# Mutations in a minibinder against a bacterial nucleotidyltransferase domain

The target was a bacterial polymerase beta nucleotidyltransferase domain-containing protein.

Target sequence: MTAISPKVCDRFGLKPHTISAIQRVFAKYPQVERAILYGSRAKGNYRPGSDIDLTLFGDNLSYADLCRIETEIDDLLLPYTLDLSLYAQIDNADLREHIQRVGLVFYPS

Starting minibinder: SEKRIRALFKDPKALVKYIKNISWEEQKRVLRVAREMRFSEEELEELLEAQEEEVKKNPKNQSAQKLARLFERKLRRLQ

Structure prediction before any mutation:
């Protein structure tokens, strides 16, 4: 039995169309193997205006790709701030531990 | 405090050094403040240069990468 309210915002505190729009950008780039959500939306203690914290995985994913993806998502004019990174370029141990502990698969769905 | 963080943006090299020594959570806070601030074209050019120098030296410094991208976007919108 599903209620409308839980399904509207039951994933990461985001509306389905917001999730889909971001995922469609990732789908344009085969080198994006995975996007992991972390931060407050993964922990469940987000506020309505909280960042969308995403880190991308892909053996062939370049920094130039990241910049193009970021620009495309910014151009969607979503009412959210995107915090986007390449996981392979994160060297902060506490951040990597956080992502490993709380990370949720955002893409592929 | 936010006021202290805002003052750091007046000294681009001090900002780079400050960010290297704080937690990833505080780094996110600095980035949020930067998004909200308004800068002149000259200020953005100096800020961007300092972050790009840091990225050259430490390519995995993700805060420097993110700030460089942010300042570049802000500068593009002024031109």
């Amino acid at each position: 039995m599903t209620a409308i309210s839980p399904k509207v915002c039951d994933r990461f505190g985001l509306k389905p169309h917001t999730i889909s729009a971001i995922q469609r950008v990732f789908a344009k780039y085969p080198q994006v193997e995975r996007a992991i959500l972390y931060g407050s939306r993964a922990k469940g203690n987000y506020r309505p205006g909280s960042d969308i914290d995403l880190t991308l995985f892909g053996d062939n994913l370049s920094y130039a790709d990241l910049c193009r993806i970021e620009t495309e998502i910014d151009d969607l004019l979503l009412p959210y701030t995107l915090d986007l990174s390449l996981y392979a370029q994160i060297d902060n141990a506490d951040l990597r531990e956080h992502i490993q502990r709380v990370g949720l698969v955002f893409y592929p769905s | 405090s936010e006021k202290r963080i805002r003052a750091l943006f007046k000294d681009p090299k001090a900002l780079v050094k400050y960010i290297k020594n704080i937690s990833w959570e505080e780094q996110k806070r600095v980035l949020r403040v930067a998004r909200e601030m308004r800068f002149s074209e000259e200020e953005l050019e100096e800020l961007l240069e300092a972050q790009e120098e840091e990225v050259k030296k430490n390519p995995k410094n993700q805060s420097a990468q993110k700030l460089a991208r942010l300042f570049e976007r802000k500068l593009r919108r002024l031109q």

All structures and binding outcomes here were predictions, with no affinity measurements behind them.

## 1. Trp24→Ser/Lys28→Tyr/Lys60→Arg/Gln62→Glu

In the starting design, the first template, Trp24 on helix 3 lay against target Asp94, Leu95 and His98, and Lys28 formed salt bridges with target Asp51, Asp53 and Asp83. Loop residue Lys60 touched target Gln89 and Asp91, and Gln62 on helix 5 touched target Ile90.

Against the template, the variant likely lost heavily on binding. It could not be placed reliably on the target. Removing a large aromatic and a charge facing three aspartates were plausible causes, though neither was tested alone.

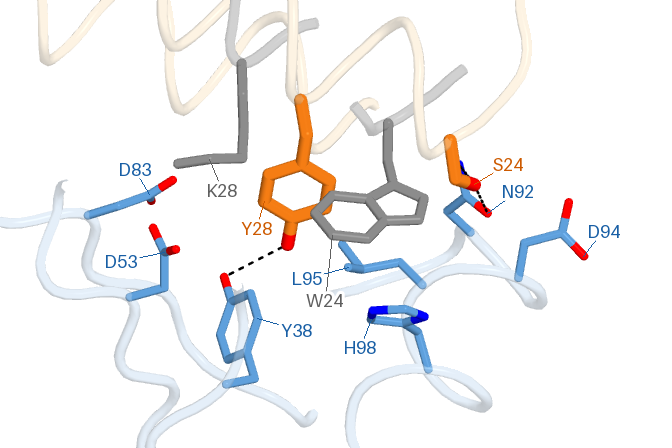
Lys28→Tyr and Trp24→Ser near target Asp53, Asp83 and Leu95, with old side chains gray, new ones orange and target residues blue. The close-ups each come from a single predicted structure, whose polar contacts are dashed; a bond that most other predictions lack is treated as absent in the text.

## 2. Arg35→Asn/Gln62→Tyr/Gln65→Leu/Arg69→Met

Binder Arg35, on helix 3, paired with target Asp51 and touched Thr81, while Gln62 met target Ile90. On helix 5, Gln65 rested on target Tyr63 and hydrogen-bonded to Gln89. Binder Arg69 lay across target Tyr63, Cys67 and Glu70, forming a salt bridge with Glu70 and hydrogen bonds to Tyr63 and the Leu84 backbone.

Predicted recognition of the target was far poorer, and no dependable complex emerged. Methionine keeps much of arginine's length but lacks its charge and hydrogen-bond donors, which may have contributed.

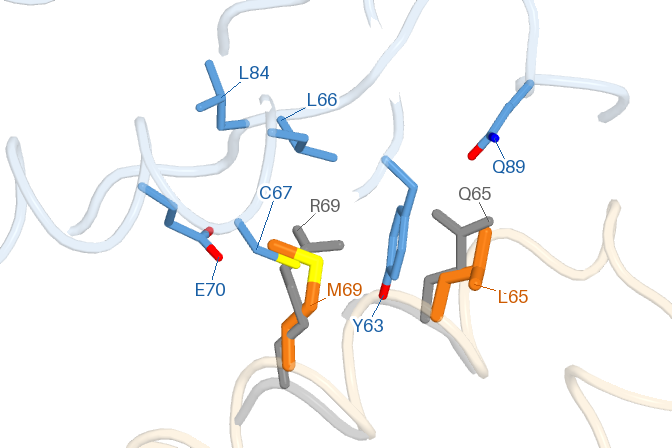
Arg69→Met and Gln65→Leu with target Tyr63, Glu70, Leu84 and Gln89.

## 3. Arg35→Tyr/Gln62→Ile/Arg69→Asp/Arg73→Tyr

The three binder arginines had all formed salt bridges: Arg35 with target Asp51, Arg69 with Glu70, and Arg73, on helix 5, with Glu70 and Asp74. Binder Gln62 had touched target Ile90.

Predicted affinity was greatly reduced, and the binding mode was uncertain. Losing three positive charges while adding an aspartate opposite target Glu70 probably suited this acidic surface poorly.

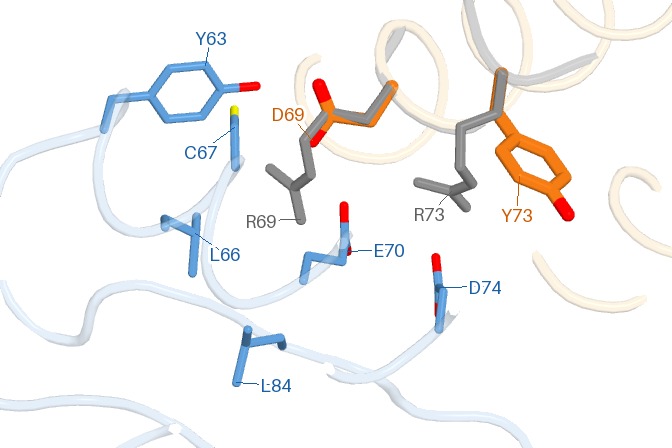
Arg69→Asp and Arg73→Tyr laid onto the template's pose, with target Tyr63, Glu70 and Asp74.

## 4. Leu31→Val/Gln65→Asp

Binder Leu31, on helix 3, only grazed target Asp83, while Gln65 reached target Tyr63 and Gln89.

Set against the template, this variant was predicted to be a much weaker binder. Val31 had no lasting contact. Asp65 touched and hydrogen-bonded to target Tyr63 but no longer bonded to Gln89. Binder Arg69 lost its own bond to Tyr63, and Arg35 gained one to the target Leu82 backbone. The added negative charge may have been unfavorable, but these small exchanges did not explain so large a drop.

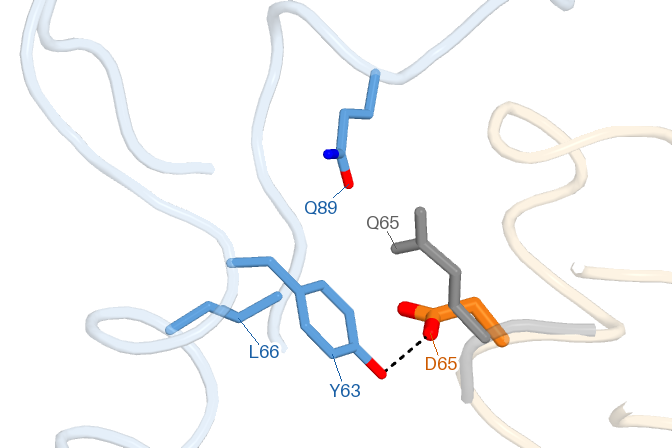
Gln65→Asp with target Tyr63, Leu66 and Gln89.

## 5. Pro59→Asp/Gln62→Gly/Gln65→Ala/Lys66→Leu

Binder loop residue Pro59 had no persistent target contact. On helix 5, Gln62 touched target Ile90, Gln65 touched Tyr63 and Gln89, and Lys66 lay against Asp83 in a salt bridge.

With these mutations, the design became a far weaker binder in the model and had no well-defined placement. Leucine cannot pair with aspartate, and glycine can loosen a helix, so both lost contacts and reduced stability were possible causes.

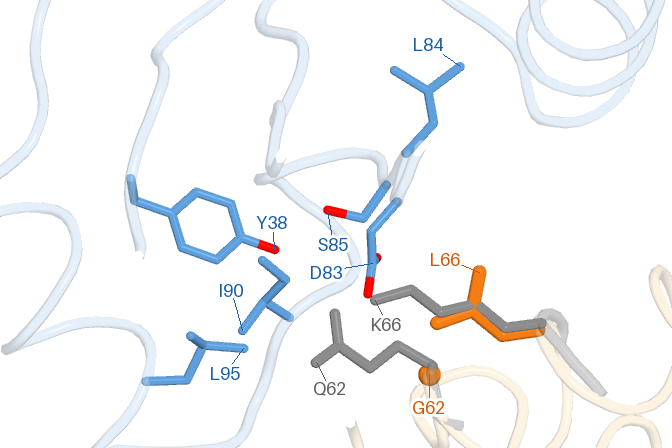
Lys66→Leu and Gln62→Gly laid onto the template's pose, with target Asp83, Ser85 and Ile90.

## 6. Leu31→Arg/Arg35→Leu/Gln62→Met/Arg69→Leu

Binder Leu31 had brushed target Asp83, and Gln62 had touched Ile90. Binder Arg35 and Arg69 had paired with target Asp51 and Glu70, respectively.

The variant was predicted to be a much worse binder. Arg31 formed a salt bridge with target Asp83, but Lys28 lost its own. Leu35 kept only target Thr81, with binder Arg32 taking over Asp51. Met62 spread across target Ser85, Ile90 and Leu95. Leu69 touched target Tyr63, Leu66 and Cys67 without any polar bonds, and binder Lys66 picked up the Leu84 backbone. The extra nonpolar contact apparently did not compensate for the disturbed polar network.

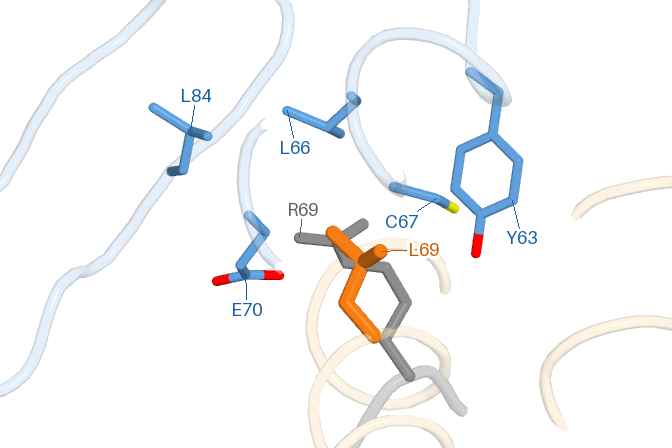
Arg69→Leu with target Tyr63, Leu66, Cys67, Glu70 and Leu84.

## 7. Arg35→Glu/Lys60→Ala/Gln65→Met/Arg73→Lys

In the template, Arg35 paired with target Asp51 and Arg73 with Glu70 and Asp74. Binder Lys60 and Gln65 both contacted target Gln89, and also Asp91 and Tyr63, respectively.

This variant likely lost to the template on binding by a wide margin. No trustworthy arrangement of the two chains was found. Repulsion between binder Glu35 and target Asp51 was one candidate cause among the four changes.

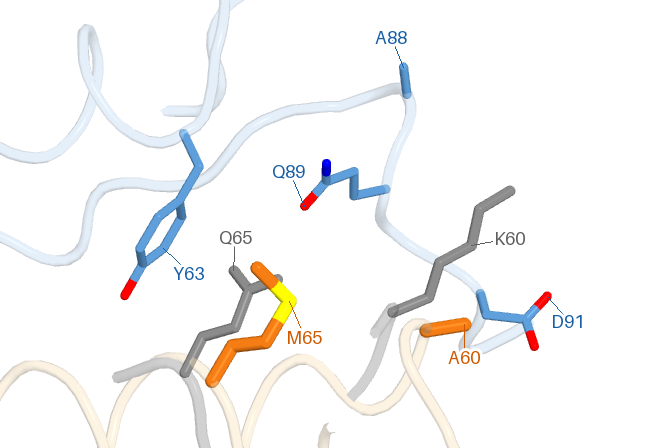
Lys60→Ala and Gln65→Met with target Tyr63, Gln89 and Asp91.

## 8. Leu31→Phe/Gln65→Glu

Binder Leu31 sat at the fringe of target Asp83, and Gln65 contacted target Tyr63 and Gln89.

Modelled recognition of the target was much poorer. Phe31 still only grazed target Asp83, and Glu65 kept Tyr63 without the Gln89 bond. Binder Arg69 gained target Leu66, but the Lys28 bridge to target Asp83, the Arg35 bridge to Asp51 and the Lys60 contact with Gln89 disappeared. Either the bulkier ring or the new acid may have shifted the interface.

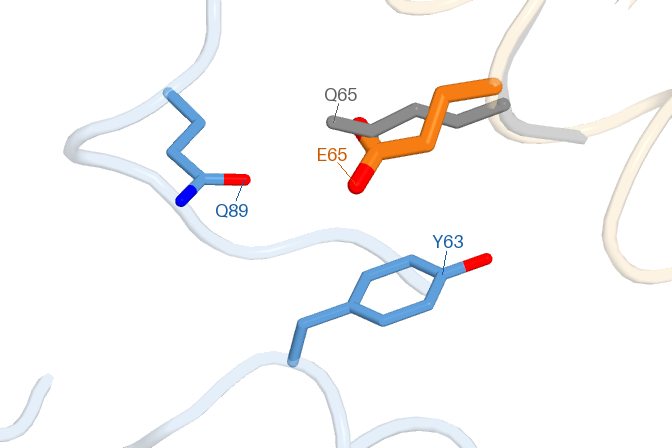
Gln65→Glu with target Tyr63 and Gln89.

## 9. Lys60→Tyr/Gln65→Val

Binder Lys60 lay against target Gln89 and Asp91, while Gln65 touched target Tyr63 and bonded to Gln89.

Computed affinity fell sharply. Tyr60 kept both partners, and Val65 kept only target Tyr63. Binder Gln62 gained contact with target Gln89, while Arg69 lost its hydrogen bond to Tyr63. The contacts offered little explanation, although β-branched valine is generally a poor helix former.

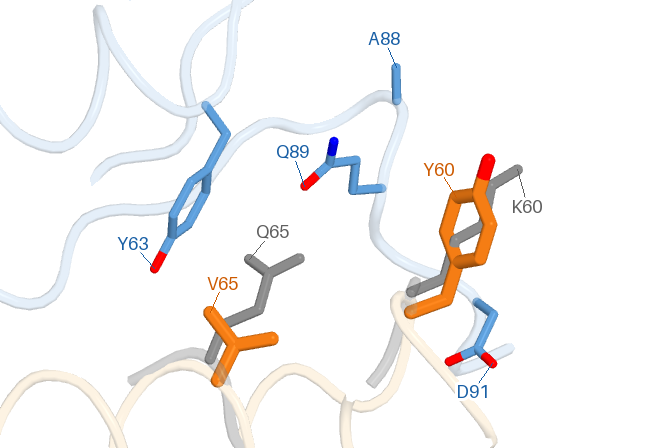
Lys60→Tyr and Gln65→Val with target Tyr63, Gln89 and Asp91.

## 10. Leu31→Tyr/Arg69→His

Binder Leu31 made only marginal contact with target Asp83, whereas Arg69 spanned target Tyr63, Cys67, Glu70 and the Leu84 backbone.

Compared with the template, the variant was expected to bind far more weakly. Tyr31 skimmed target Glu70 and Asp83. His69 touched target Tyr63 and Cys67 and hydrogen-bonded to Glu70, but the salt bridge and Leu84 bond were gone. Binder Lys60 and Lys66 also lost packing, while Gln62 and Gln65 made new contacts. Histidine, shorter and mostly neutral, probably could not match arginine's reach and charge.

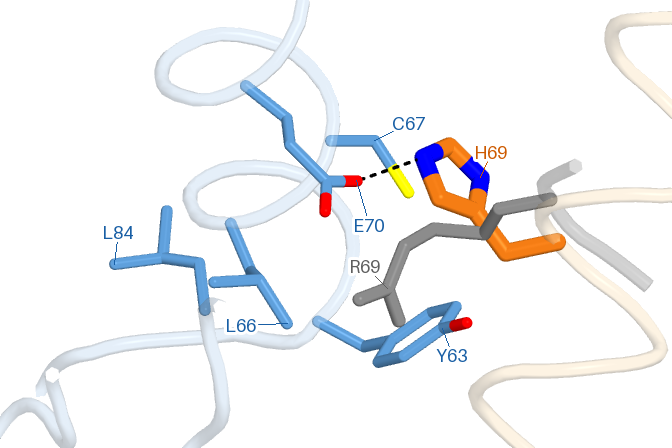
Arg69→His with target Tyr63, Cys67, Glu70 and Leu84.

## 11. Arg35→Leu/Gln65→Leu

Binder Arg35 had contacted target Asp51 and Thr81, and Gln65 had contacted target Tyr63 and Gln89.

Once both leucines were introduced, the design became a much weaker binder in the prediction. Leu35 retained only target Thr81. Leu65 rested on target Tyr63 and bonded to it through its backbone. Binder Lys28 pressed against target Asp51 but lost its bridge to Asp83. Weaker pairing with the aspartate cluster may have contributed.

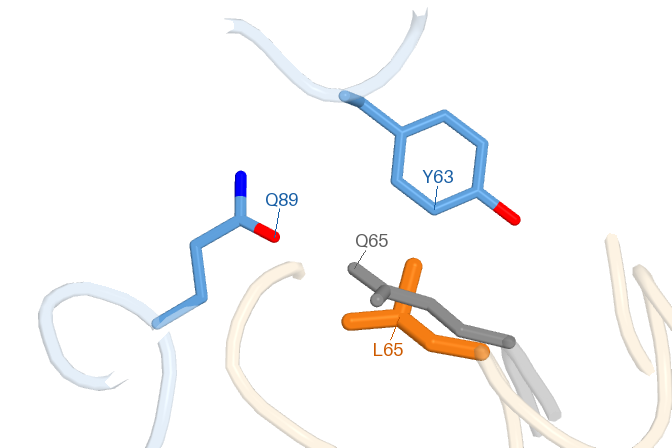
Gln65→Leu with target Tyr63 and Gln89.

## 12. Lys60→His/Glu72→Met

Binder Lys60 touched target Gln89 and Asp91, and Glu72, on helix 5, had no stable target contact.

The variant was predicted to be a better binder and became the template. His60 kept both contacts and added a hydrogen bond to target Asp91, while Met72 made no lasting contact. That bond may have helped, as may the removal of a negative charge near an acidic surface. The two effects were not separated.

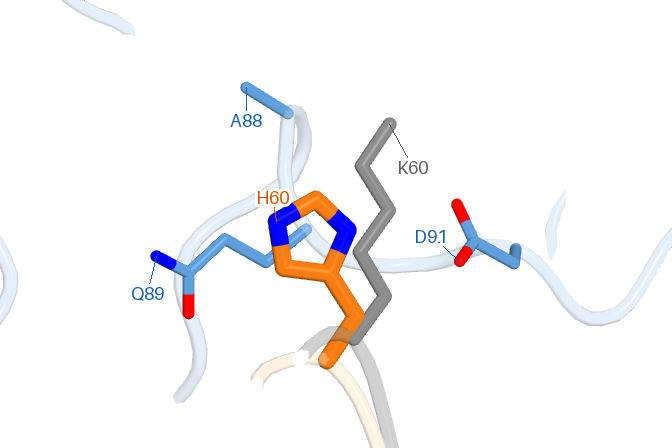
Lys60→His with target Ala88, Gln89 and Asp91.

## 13. Arg35→Ser/Lys66→Tyr

Binder Arg35 had formed a salt bridge with target Asp51, and Lys66 one with target Asp83.

Against the new template, the variant likely lost badly on binding, and its position on the target was unresolved. Both mutations removed positive charge from the aspartate cluster, a plausible cause, and tyrosine may also have been too bulky.

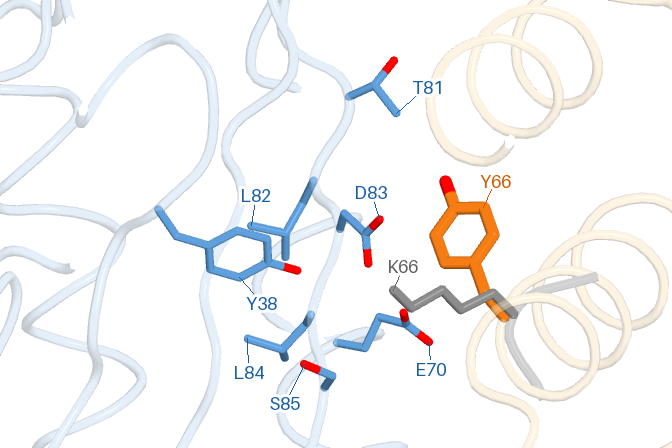
Lys66→Tyr with target Tyr38, Glu70, Asp83 and Leu84.

## 14. Ile19→Thr/Glu41→Lys/Gln65→Ser/Arg73→Ile

Binder Ile19, on helix 2, and Glu41, on helix 4, had no sustained target contacts. Gln65 touched target Tyr63 and bonded to Gln89, and Arg73 paired with target Glu70 and Asp74.

Predicted recognition of the target was better, and all four mutations were carried into the template. Thr19 and Lys41 made no steady contact, Ser65 only brushed target Tyr63 and Leu66, and Ile73 lay against Glu70 and Asp74. Binder Val55 gained target Tyr63, and Arg69 lay against Leu66 and Cys67. Binder Trp24 lost target Asp94 and His98, and Arg35 lost its Asp51 bridge.

The smaller serine may have let the binder settle around target Tyr63, and Lys41 may have improved overall charge complementarity, but no mutation could be credited alone. The original polar bonds of Arg35, Gln65 and Arg73 were evidently dispensable in this combination.

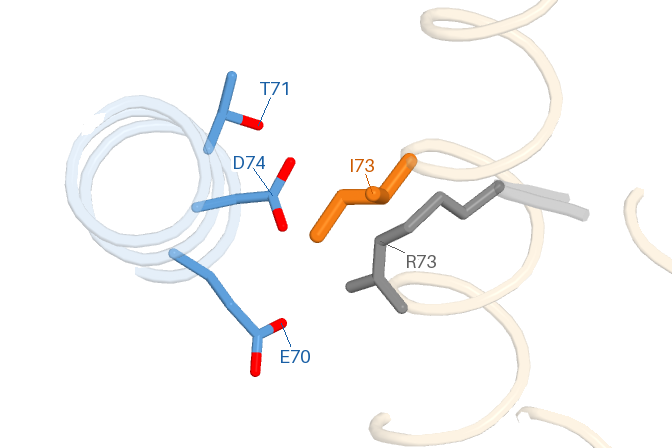
Arg73→Ile with target Glu70, Thr71 and Asp74.

## 15. Gln62→Met/Arg69→Thr

Binder Gln62 now touched target Ile90 and hydrogen-bonded to the Gln89 backbone. Arg69 lay across target Tyr63, Leu66, Cys67 and Glu70, keeping its salt bridge and Leu84 backbone bond.

Predicted affinity was reduced, and the template was kept. Met62 touched target Ser85, Gln89, Ile90 and Leu95, and Thr69 touched Leu66, Cys67 and Glu70, but neither made polar bonds. Binder His60 lost both its contacts and Met72 lost one with target Tyr63, while Glu52 gained Tyr63 and Trp24 regained His98. Added packing again seemed a poor exchange for polar anchoring.

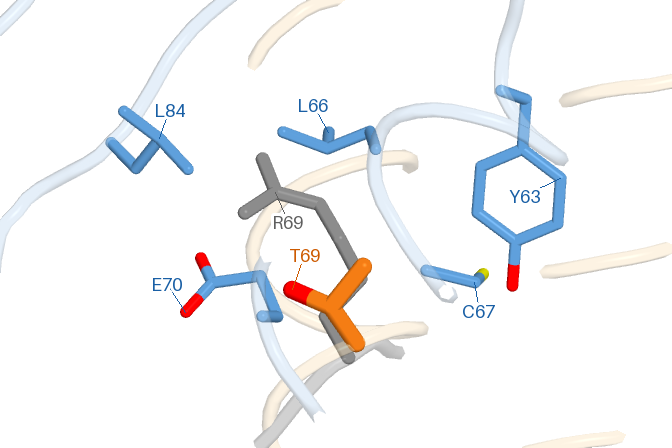
Arg69→Thr with target Leu66, Cys67, Glu70 and Leu84.

## 16. His60→Phe/Ala68→Gly

Binder His60 rested on target Gln89 and Asp91, no longer with a hydrogen bond. Ala68, on helix 5, grazed target Tyr63.

Set against the template, the variant was predicted to be a roughly equivalent binder, and it was not adopted. Phe60 and Gly68 kept the same contacts, although Met72 lost target Tyr63. This suggested that ring packing was sufficient at position 60 in this background.

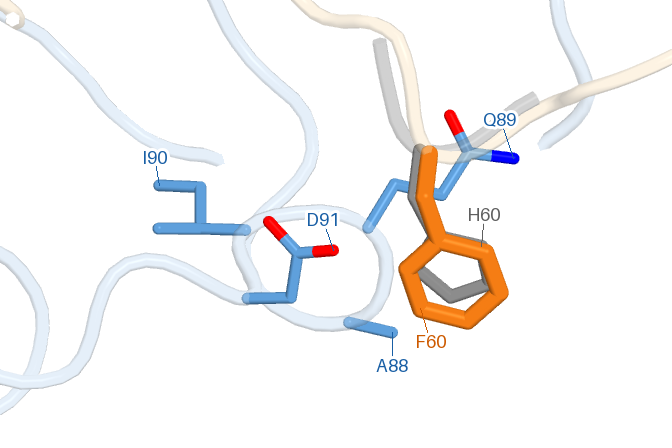
His60→Phe with target Gln89, Ile90 and Asp91.

## The best design and what the target favored

Variant 14 was the best overall and was predicted to bind far better than the starting design. It carried Ile19→Thr/Glu41→Lys/Lys60→His/Gln65→Ser/Glu72→Met/Arg73→Ile, and its interface was modelled with confidence.

Final sequence: SEKRIRALFKDPKALVKYTKNISWEEQKRVLRVAREMRFSKEELEELLEAQEEEVKKNPHNQSASKLARLFMIKLRRLQ

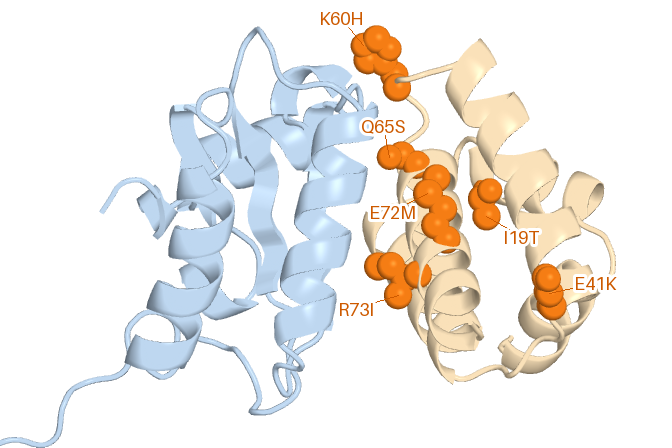
The whole final complex, with the target pale blue, the binder pale orange and side chains that differ from the start as orange spheres.

The predictions favored long, positive side chains facing the target's acids. Binder Lys28 bridged target Asp51, Asp53 and Asp83, and Lys66 also paired with Asp83. Arg69 combined a bridge to target Glu70 with a Leu84 backbone bond and broad packing. Binder Arg76 and Arg77, never mutated, paired with target Asp75 and Asp74.

Packing surrounded these charges. Binder Trp24 lay on target Tyr38, Asp53 and Leu95, Val55 on Tyr63, Met72 on Tyr63 and Cys67, Ile73 on Glu70 and Asp74, and Arg35 on Thr81. Along the target's Gln89 to Asp91 stretch, the models favored a hydrogen-bonding glutamine at binder position 62 and accepted histidine or phenylalanine at 60. Serine served at 65, where variants with acidic or nonpolar replacements all fared worse.

The predictions argued against adding acids opposite the target's carboxylates and against replacing binder Trp24, Lys28, Leu31, Arg35, Gln62, Lys66 or Arg69. Every variant that changed one of these lost predicted affinity, most consistently tested at 35, 62 and 69, although each also carried other mutations.